# Reading a minibinder's interface with a nucleotide hydrolase

The surface this binder covers runs from a helix rich in acidic residues, with an exposed phenylalanine, into a pocket lined by aromatic side chains and a glycine-rich strand. It belongs to an oxidized purine nucleoside triphosphate hydrolase from Micrococcales. The 87-residue minibinder lays its first and third helices against the helical region and extends a loop into the pocket.

Target sequence: MCLLFVIDTESRQVLLGSKRNGLGSGRVVGLGGHVEVDEEPRDAAVRESFEEAQVRVMPDALTGAGTVSFRFPAKPAWDQDVHVFTAHAWDGVPVVSDEIDPEWHAMDELPWTRMWDDARYWLPQVLAGSTIRASVEFAEDNATVSDARVELLT

Starting binder: NDPYSQYILSRMGPEARAQMNRILARLARGGLNDAIYARALRQWRRERRIQRALQAALRGEDPPPPDIQMASSASDDEREELRRLLQ

Co-folded model of the target and the binder:
Amino acid sequence: MCLLFVIDTESRQVLLGSKRNGLGSGRVVGLGGHVEVDEEPRDAAVRESFEEAQVRVMPDALTGAGTVSFRFPAKPAWDQDVHVFTAHAWDGVPVVSDEIDPEWHAMDELPWTRMWDDARYWLPQVLAGSTIRASVEFAEDNATVSDARVELLT
Amino acid sequence: NDPYSQYILSRMGPEARAQMNRILARLARGGLNDAIYARALRQWRRERRIQRALQAALRGEDPPPPDIQMASSASDDEREELRRLLQ
């Protein structure tokens, strides 16, 4: 799994979007998805940003921001590890697709109530430029965080 | 022919690139633009997800986890196609 946050440094906004399909449809999410077989997480982030929103991020513009581990004791099949990236340089204007409707958000006014419950625990540190190792455990409802541990690696 | 598109294709393994080229040949018959290229990448990802899920099911293994904090997700038509293949 990969996540990419495109950051407009001048306006202090982050590129997110309203998810249009699947689990969490209607929530605000980042660009990203599965890392394909024989694909590096960095390359998945580059590919996903274009396929989802036609946003071009060159590989040398990506910064690794660490990992987030999701655990679902009530649904262990959902357990996943996510490689997180940021980018401050990109080309193209985000375009709606059948997967995401892109939304720019002010970094100090993130739409927490529209996002998965875990994002408030780790996303501010990533947007501040930290590299993290986060572990998130969900409650029995598979939506509310029961435990979150965030380690700042840098 | 742009450097970004060539980078994406260069990072795919031979089988993955062959799948992508087949999809492009079908979708870009009327020409290639950014929307068609993005659609081709989404179709490429869809086909690879279905293939992985089918192989996992045939081995009695769990399906891949859903996307949670990210946009890319198995759609309802992907799940329906998998059910059909497993009949």

All structures and binding effects described here are computed, and experiments would be needed to confirm them. Each variant is made by editing the best binder so far, called the incumbent, and is compared with it.

## 1. A35E

Binder A35, in the third helix, only grazes target Q54. What does a longer, acidic side chain do here?

Prediction: The edit is predicted to be harmless, and the starting design remains the incumbent. E35 forms a hydrogen bond with target Q54, but at the edge of an interface such a bond may be worth little more than the bonds to water it replaces.

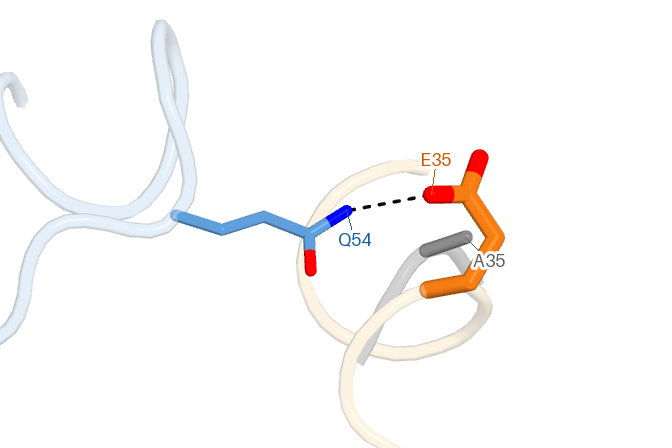
A35E beside target Q54, with the old side chain in gray, the new one in orange and the target in blue. Throughout, dashed lines are the polar contacts of just the one model drawn; the text goes by what most predictions agree on, which may be fewer bonds.

## 2. A38G+R52P+Q69S

Binder A38 rests against target F50 and E51, and binder R52 pairs with target E36. Binder Q69 lies among target L3, F70, W116 and W122, hydrogen bonding to G30 and D118. What happens when all three change?

Prediction: The modelled interaction gets far weaker, and the edits are dropped. No reliable bound structure emerges, so there are no new contacts to inspect. Glycine and proline could both destabilize the third helix, but no single edit can be blamed.

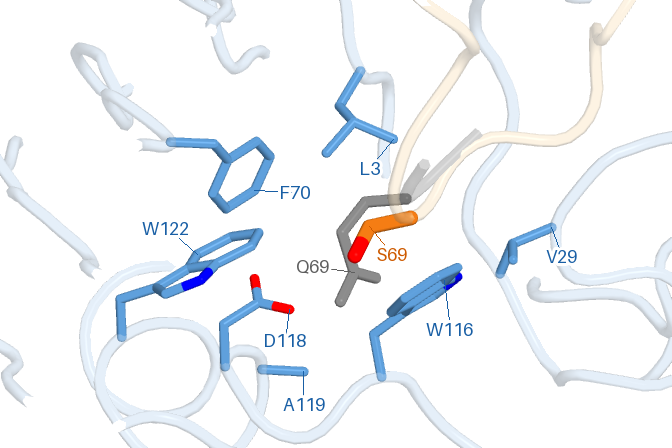
The Q69S site with target L3, F70, W116, D118 and W122.

## 3. S5F

In the first helix, binder S5 makes only glancing contact with target R56. How does an aromatic ring fare in its place?

Prediction: The predicted effect is strongly positive, and S5F is carried forward. F5 itself has no stable partner on the target. Nearby, binder Y4 gains a hydrogen bond to the backbone of target V57 and binder I8 meets target F50, while binder S72 loses backbone bonds. The ring may reseat the helix, although its own contacts do not explain the gain.

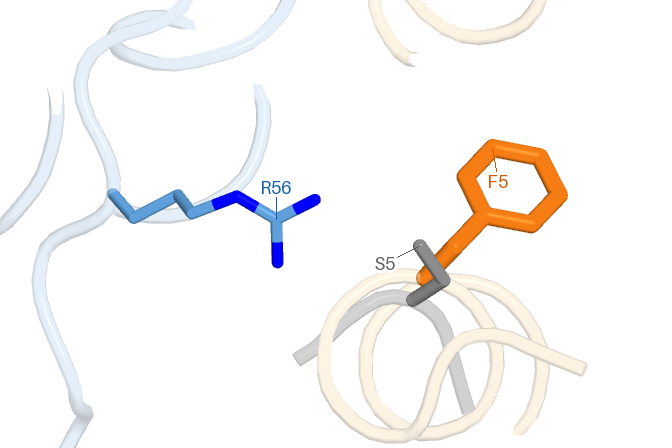
S5F near target R56.

## 4. I68V

Binder I68 nestles among target F70, F72 and W116, with a backbone hydrogen bond to W116. Does removing one carbon matter?

Prediction: The modelled interaction stays about the same, and the incumbent stands. V68 keeps those contacts and also touches target Q80, so a slightly smaller hydrophobic group seems sufficient.

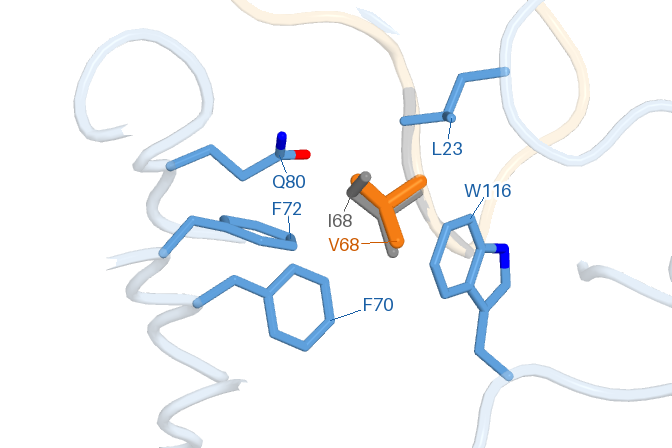
I68V among target L23, F70, F72, Q80 and W116.

## 5. D2L+A38L+A71Q

Binder D2 forms a salt bridge with target R56, binder A38 touches target F50 and Q54, and binder A71 touches target I100. What is the net result of replacing all three?

Prediction: Together they are predicted to be harmless, and none is kept. L2 gives up the salt bridge, whereas L38 adds contact with target E51 and Q71 with target E52. Gains and losses may cancel, or each may be small.

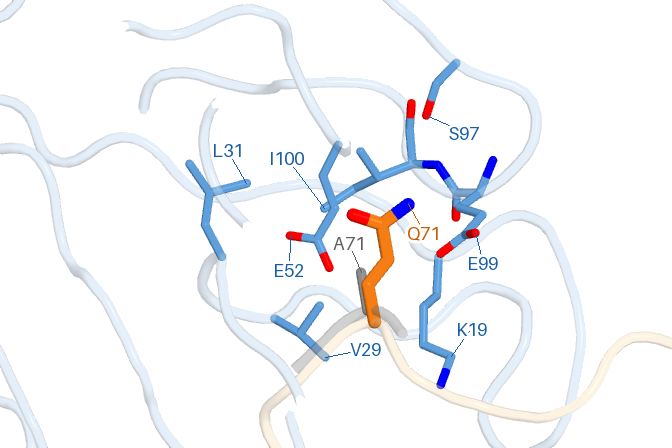
A71Q with target K19, E52, E99 and I100.

## 6. Q69A

Binder Q69 reaches target L3, F70, W116 and W122, bonding to target D118 through its side chain and G30 through its backbone. What if it is trimmed to a methyl group?

Prediction: The predicted effect is neutral, so Q69 stays. A69 retains only the G30 bond and the F70 contact, but binder S72 regains backbone bonds to target G32 and E52. Backbone interactions may compensate for the missing side chain.

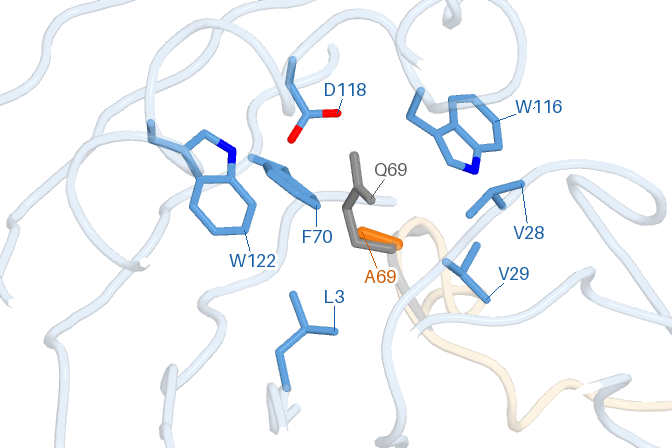
Q69A among target L3, F70, W116, D118 and W122.

## 7. R45K

Binder R45 forms salt bridges with target E48, E51, E52 and E99, while lying close to the positive target R47. Are arginine and lysine interchangeable here?

Prediction: Lysine is predicted to be helpful and joins the incumbent. K45 pairs with target E48, E51 and E99 and, in this model, no longer crowds target R47. Its compact charged group may fit the acidic cluster better than arginine's broad one.

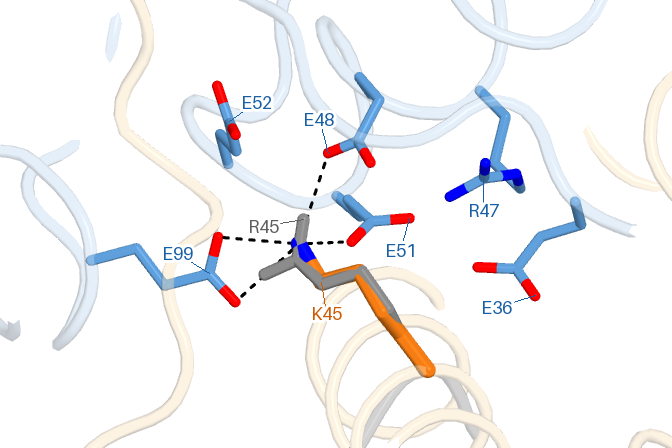
R45K with target R47, E48, E51, E52 and E99.

## 8. S72D

Binder S72, in the loop, hydrogen bonds to target E48. What follows from placing a negative charge there?

Prediction: The modelled interaction gets stronger, and S72D is kept. D72 settles against target G33 and H34, hydrogen bonding to both the backbone and the side chain of H34. These bonds plausibly outweigh repulsion from the nearby target E36, E48 and E99.

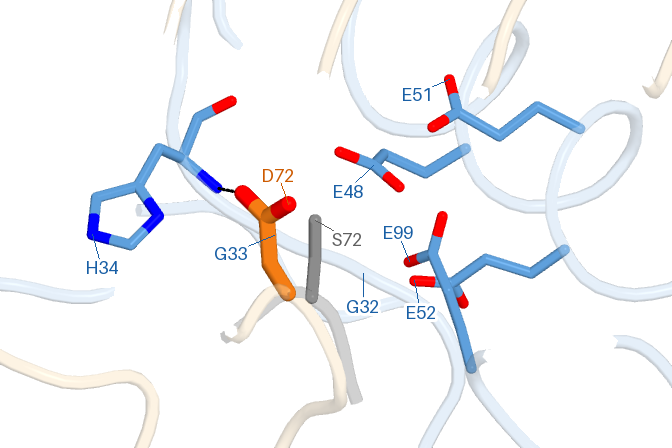
S72D beside target G33, H34, E48 and E99.

## 9. M70I

Binder M70 lies against target M1, L3, G32, G33 and V82. How does isoleucine, a hydrophobic residue of similar size, compare?

Prediction: The edit is predicted to be harmful and is set aside. I70 loses target V82 and gains a backbone bond to target K19, while binder P65 loses its contacts with target H34 and Q80. Branching next to the backbone may force the loop into a less suitable shape.

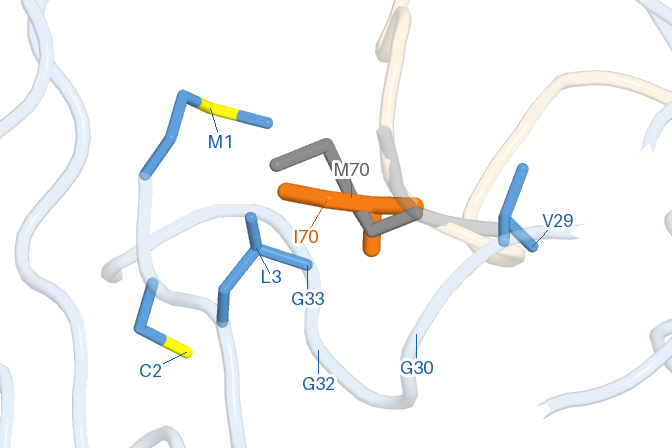
M70I against target M1, L3, G32 and G33.

## 10. M70G

Take the same binder methionine, with its contacts to target M1, L3, G32, G33 and V82. What if the side chain is removed altogether?

Prediction: Removal is predicted to be harmless, leaving the incumbent unchanged. G70 loses the side-chain contacts and makes a backbone bond to target K19. Glycine's flexibility may offset the lost packing, which suggests that isoleucine's difficulty is one of shape.

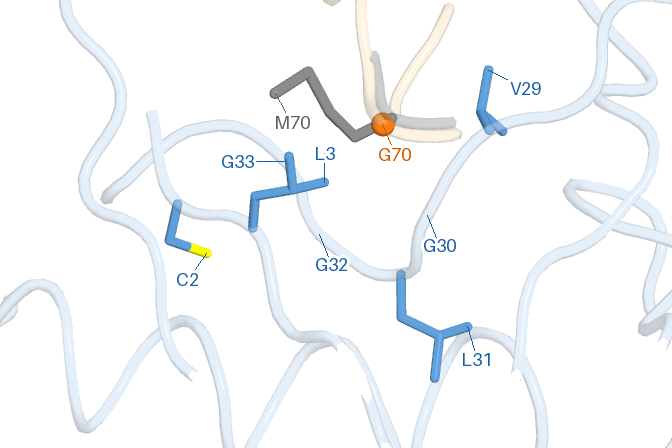
M70G near target L3, G32 and G33.

## 11. Y37F+M70G+A74M

Binder Y37 leans on target F50, binder M70 still occupies its site by target L3, and binder A74 brushes target N21 and G22. How does the glycine edit fare alongside changes at the other two?

Prediction: The predicted effect is positive, and all three edits are carried forward. F37 keeps the F50 contact, G70 bonds to target K19, and M74 still only skims the surface. Binder F5 and A38 now meet target F50, while binder L41 leaves it. Since M70G alone is neutral, the gain probably involves Y37F, A74M or the combination.

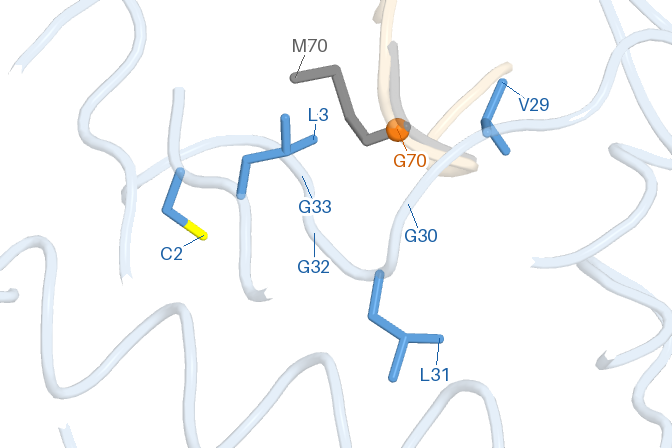
M70G, one of this variant's three edits, near target L3, G32 and G33.

## 12. Q69K

Binder Q69 now touches target L3, F70 and W122 and hydrogen bonds to target G30 and D118. What does a positive charge do next to that aspartate?

Prediction: The modelled interaction gets weaker, so glutamine stays. K69 does form a salt bridge with target D118, but it loses W122 and the backbone bond to G30. The tolerated alanine keeps that bond, so its loss, or the cost of burying a charge, may explain the difference.

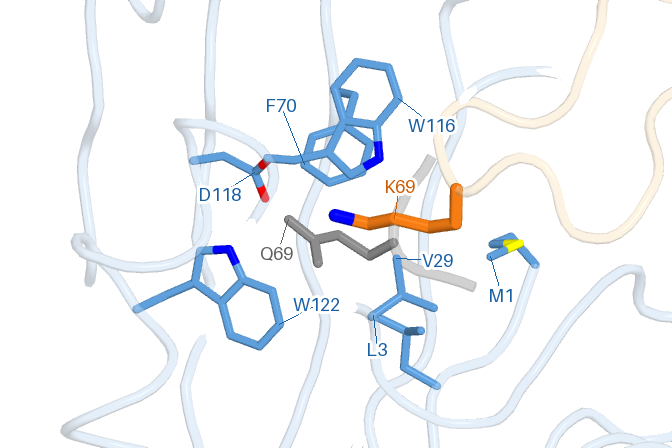
Q69K among target L3, F70, W116, D118 and W122.

## 13. L41K

Binder L41 lies against target R47 and E51. How does lysine fare between these oppositely charged neighbors?

Prediction: The predicted effect is negative, and leucine is retained. K41 leaves both partners to touch target F50 and hydrogen bond to Q54, and binder Y4, F5 and Y7 lose contacts. Leucine probably suits this site because it covers the nonpolar stems of the charged side chains.

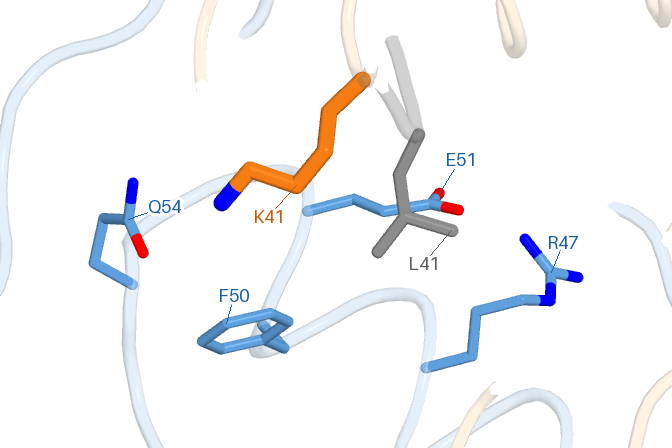
L41K with target R47, F50, E51 and Q54.

## 14. A38S

Binder A38 sits against target F50 and Q54. What does adding a hydroxyl group change?

Prediction: Serine is predicted to be harmless but is not adopted. It keeps both contacts and adds a hydrogen bond to target Q54. As with A35E, bonding to this glutamine seems to bring little.

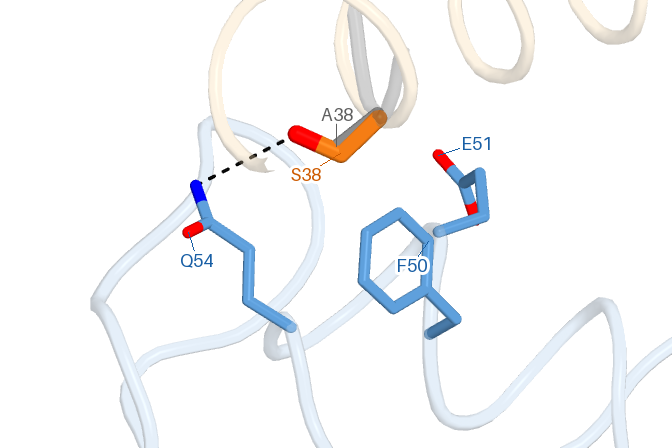
A38S beside target F50, E51 and Q54.

## 15. D34E

Binder D34 touches target F50 and forms a salt bridge with target R56. Does the length of the acid matter?

Prediction: The modelled interaction is essentially unchanged, and D34 stays. E34 preserves both interactions, probably because the flexible arginine can accommodate either length.

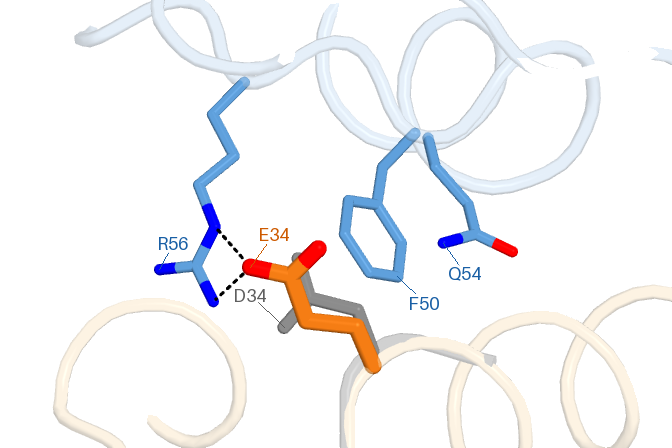
D34E near target F50, Q54 and R56.

## 16. R49A

Binder R49 now forms a salt bridge with target E99, which binder K45 also engages. What happens with alanine at position 49?

Prediction: This edit is predicted to be harmful, and the incumbent stands. A49 has no lasting target contact, and binder loop residues P65, I68 and Q69 lose some of theirs. The salt bridge may help hold both helix and loop in position.

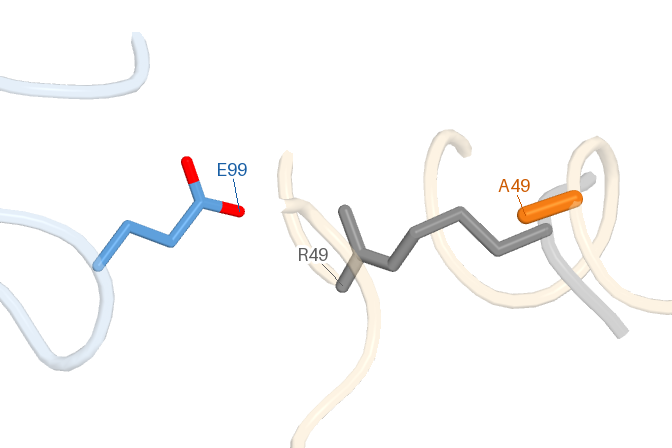
R49A opposite target E99.

## 17. I8V

Binder I8 contacts target R47 and F50. How does the first helix respond to a shorter side chain?

Prediction: The predicted effect is neutral, and I8 is retained. V8 keeps R47 but no longer reaches F50, while binder M12 gains contact with target R47. With several other binder residues around F50, this contact may be dispensable.

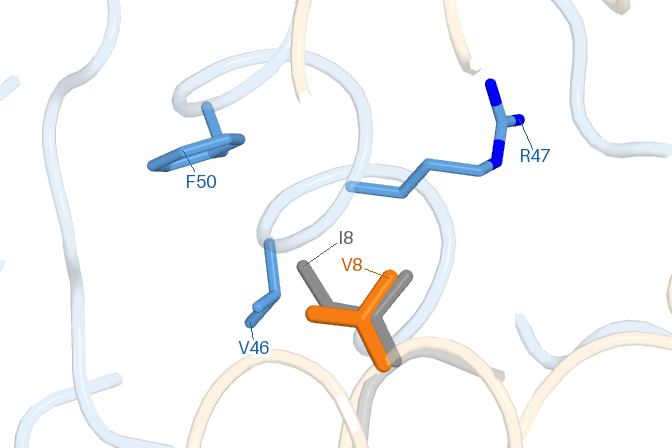
I8V beside target V46, R47 and F50.

## 18. M74V

Binder M74 only skims target N21 and G22. What does valine do at this peripheral position?

Prediction: The modelled interaction gets weaker, so methionine stays. V74 makes no consistent target contact. Elsewhere the loop gains backbone bonds, while the bridge from binder R49 to target E99 is among the contacts lost. These mixed changes offer no clear explanation.

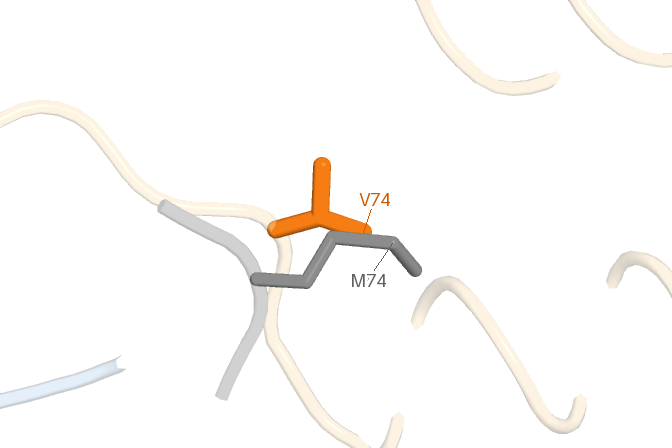
M74V, with no target residue close enough to be drawn.

## What this target wants from a binder

The best design overall carries S5F+Y37F+R45K+M70G+S72D+A74M, and its modelled interaction is far stronger than that of the start.

Final binder: NDPYFQYILSRMGPEARAQMNRILARLARGGLNDAIFARALRQWKRERRIQRALQAALRGEDPPPPDIQGADSMSDDEREELRRLLQ

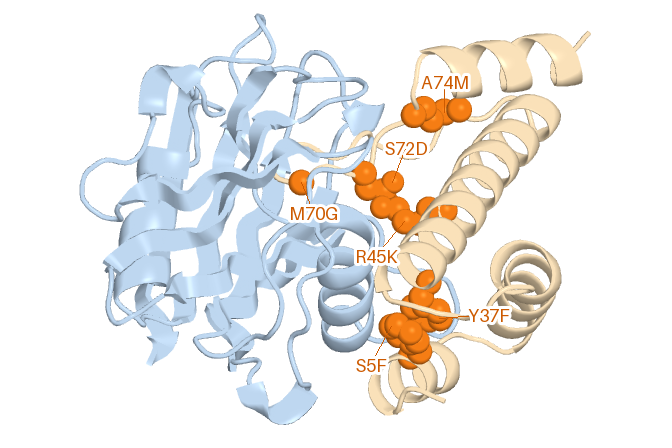
The final complex, with the target in pale blue, the binder in pale orange and the side chains that differ from the start as orange spheres.

Along the target's helix, the predictions favor a nonpolar cover. Binder Y4, F5, I8, F37 and A38 surround target F50, and leucine is preferred to lysine at binder position 41. Positive charge belongs opposite the target's glutamates, with lysine at binder position 45 and arginine at 49. Extra hydrogen bonds to target Q54 bring no predicted gain.

In the binder's loop, the predictions favor a hydrophobic residue at 68, an uncharged residue at 69 that preserves the backbone bond to target G30, and aspartate at 72 to engage target H34. Position 70 accepts methionine or glycine, and methionine is preferred to valine at 74.

The predictions argue against isoleucine at 70, lysine at 69, removing the arginine at 49, and the combination A38G+R52P+Q69S, which puts two helix-breaking residues into the third helix.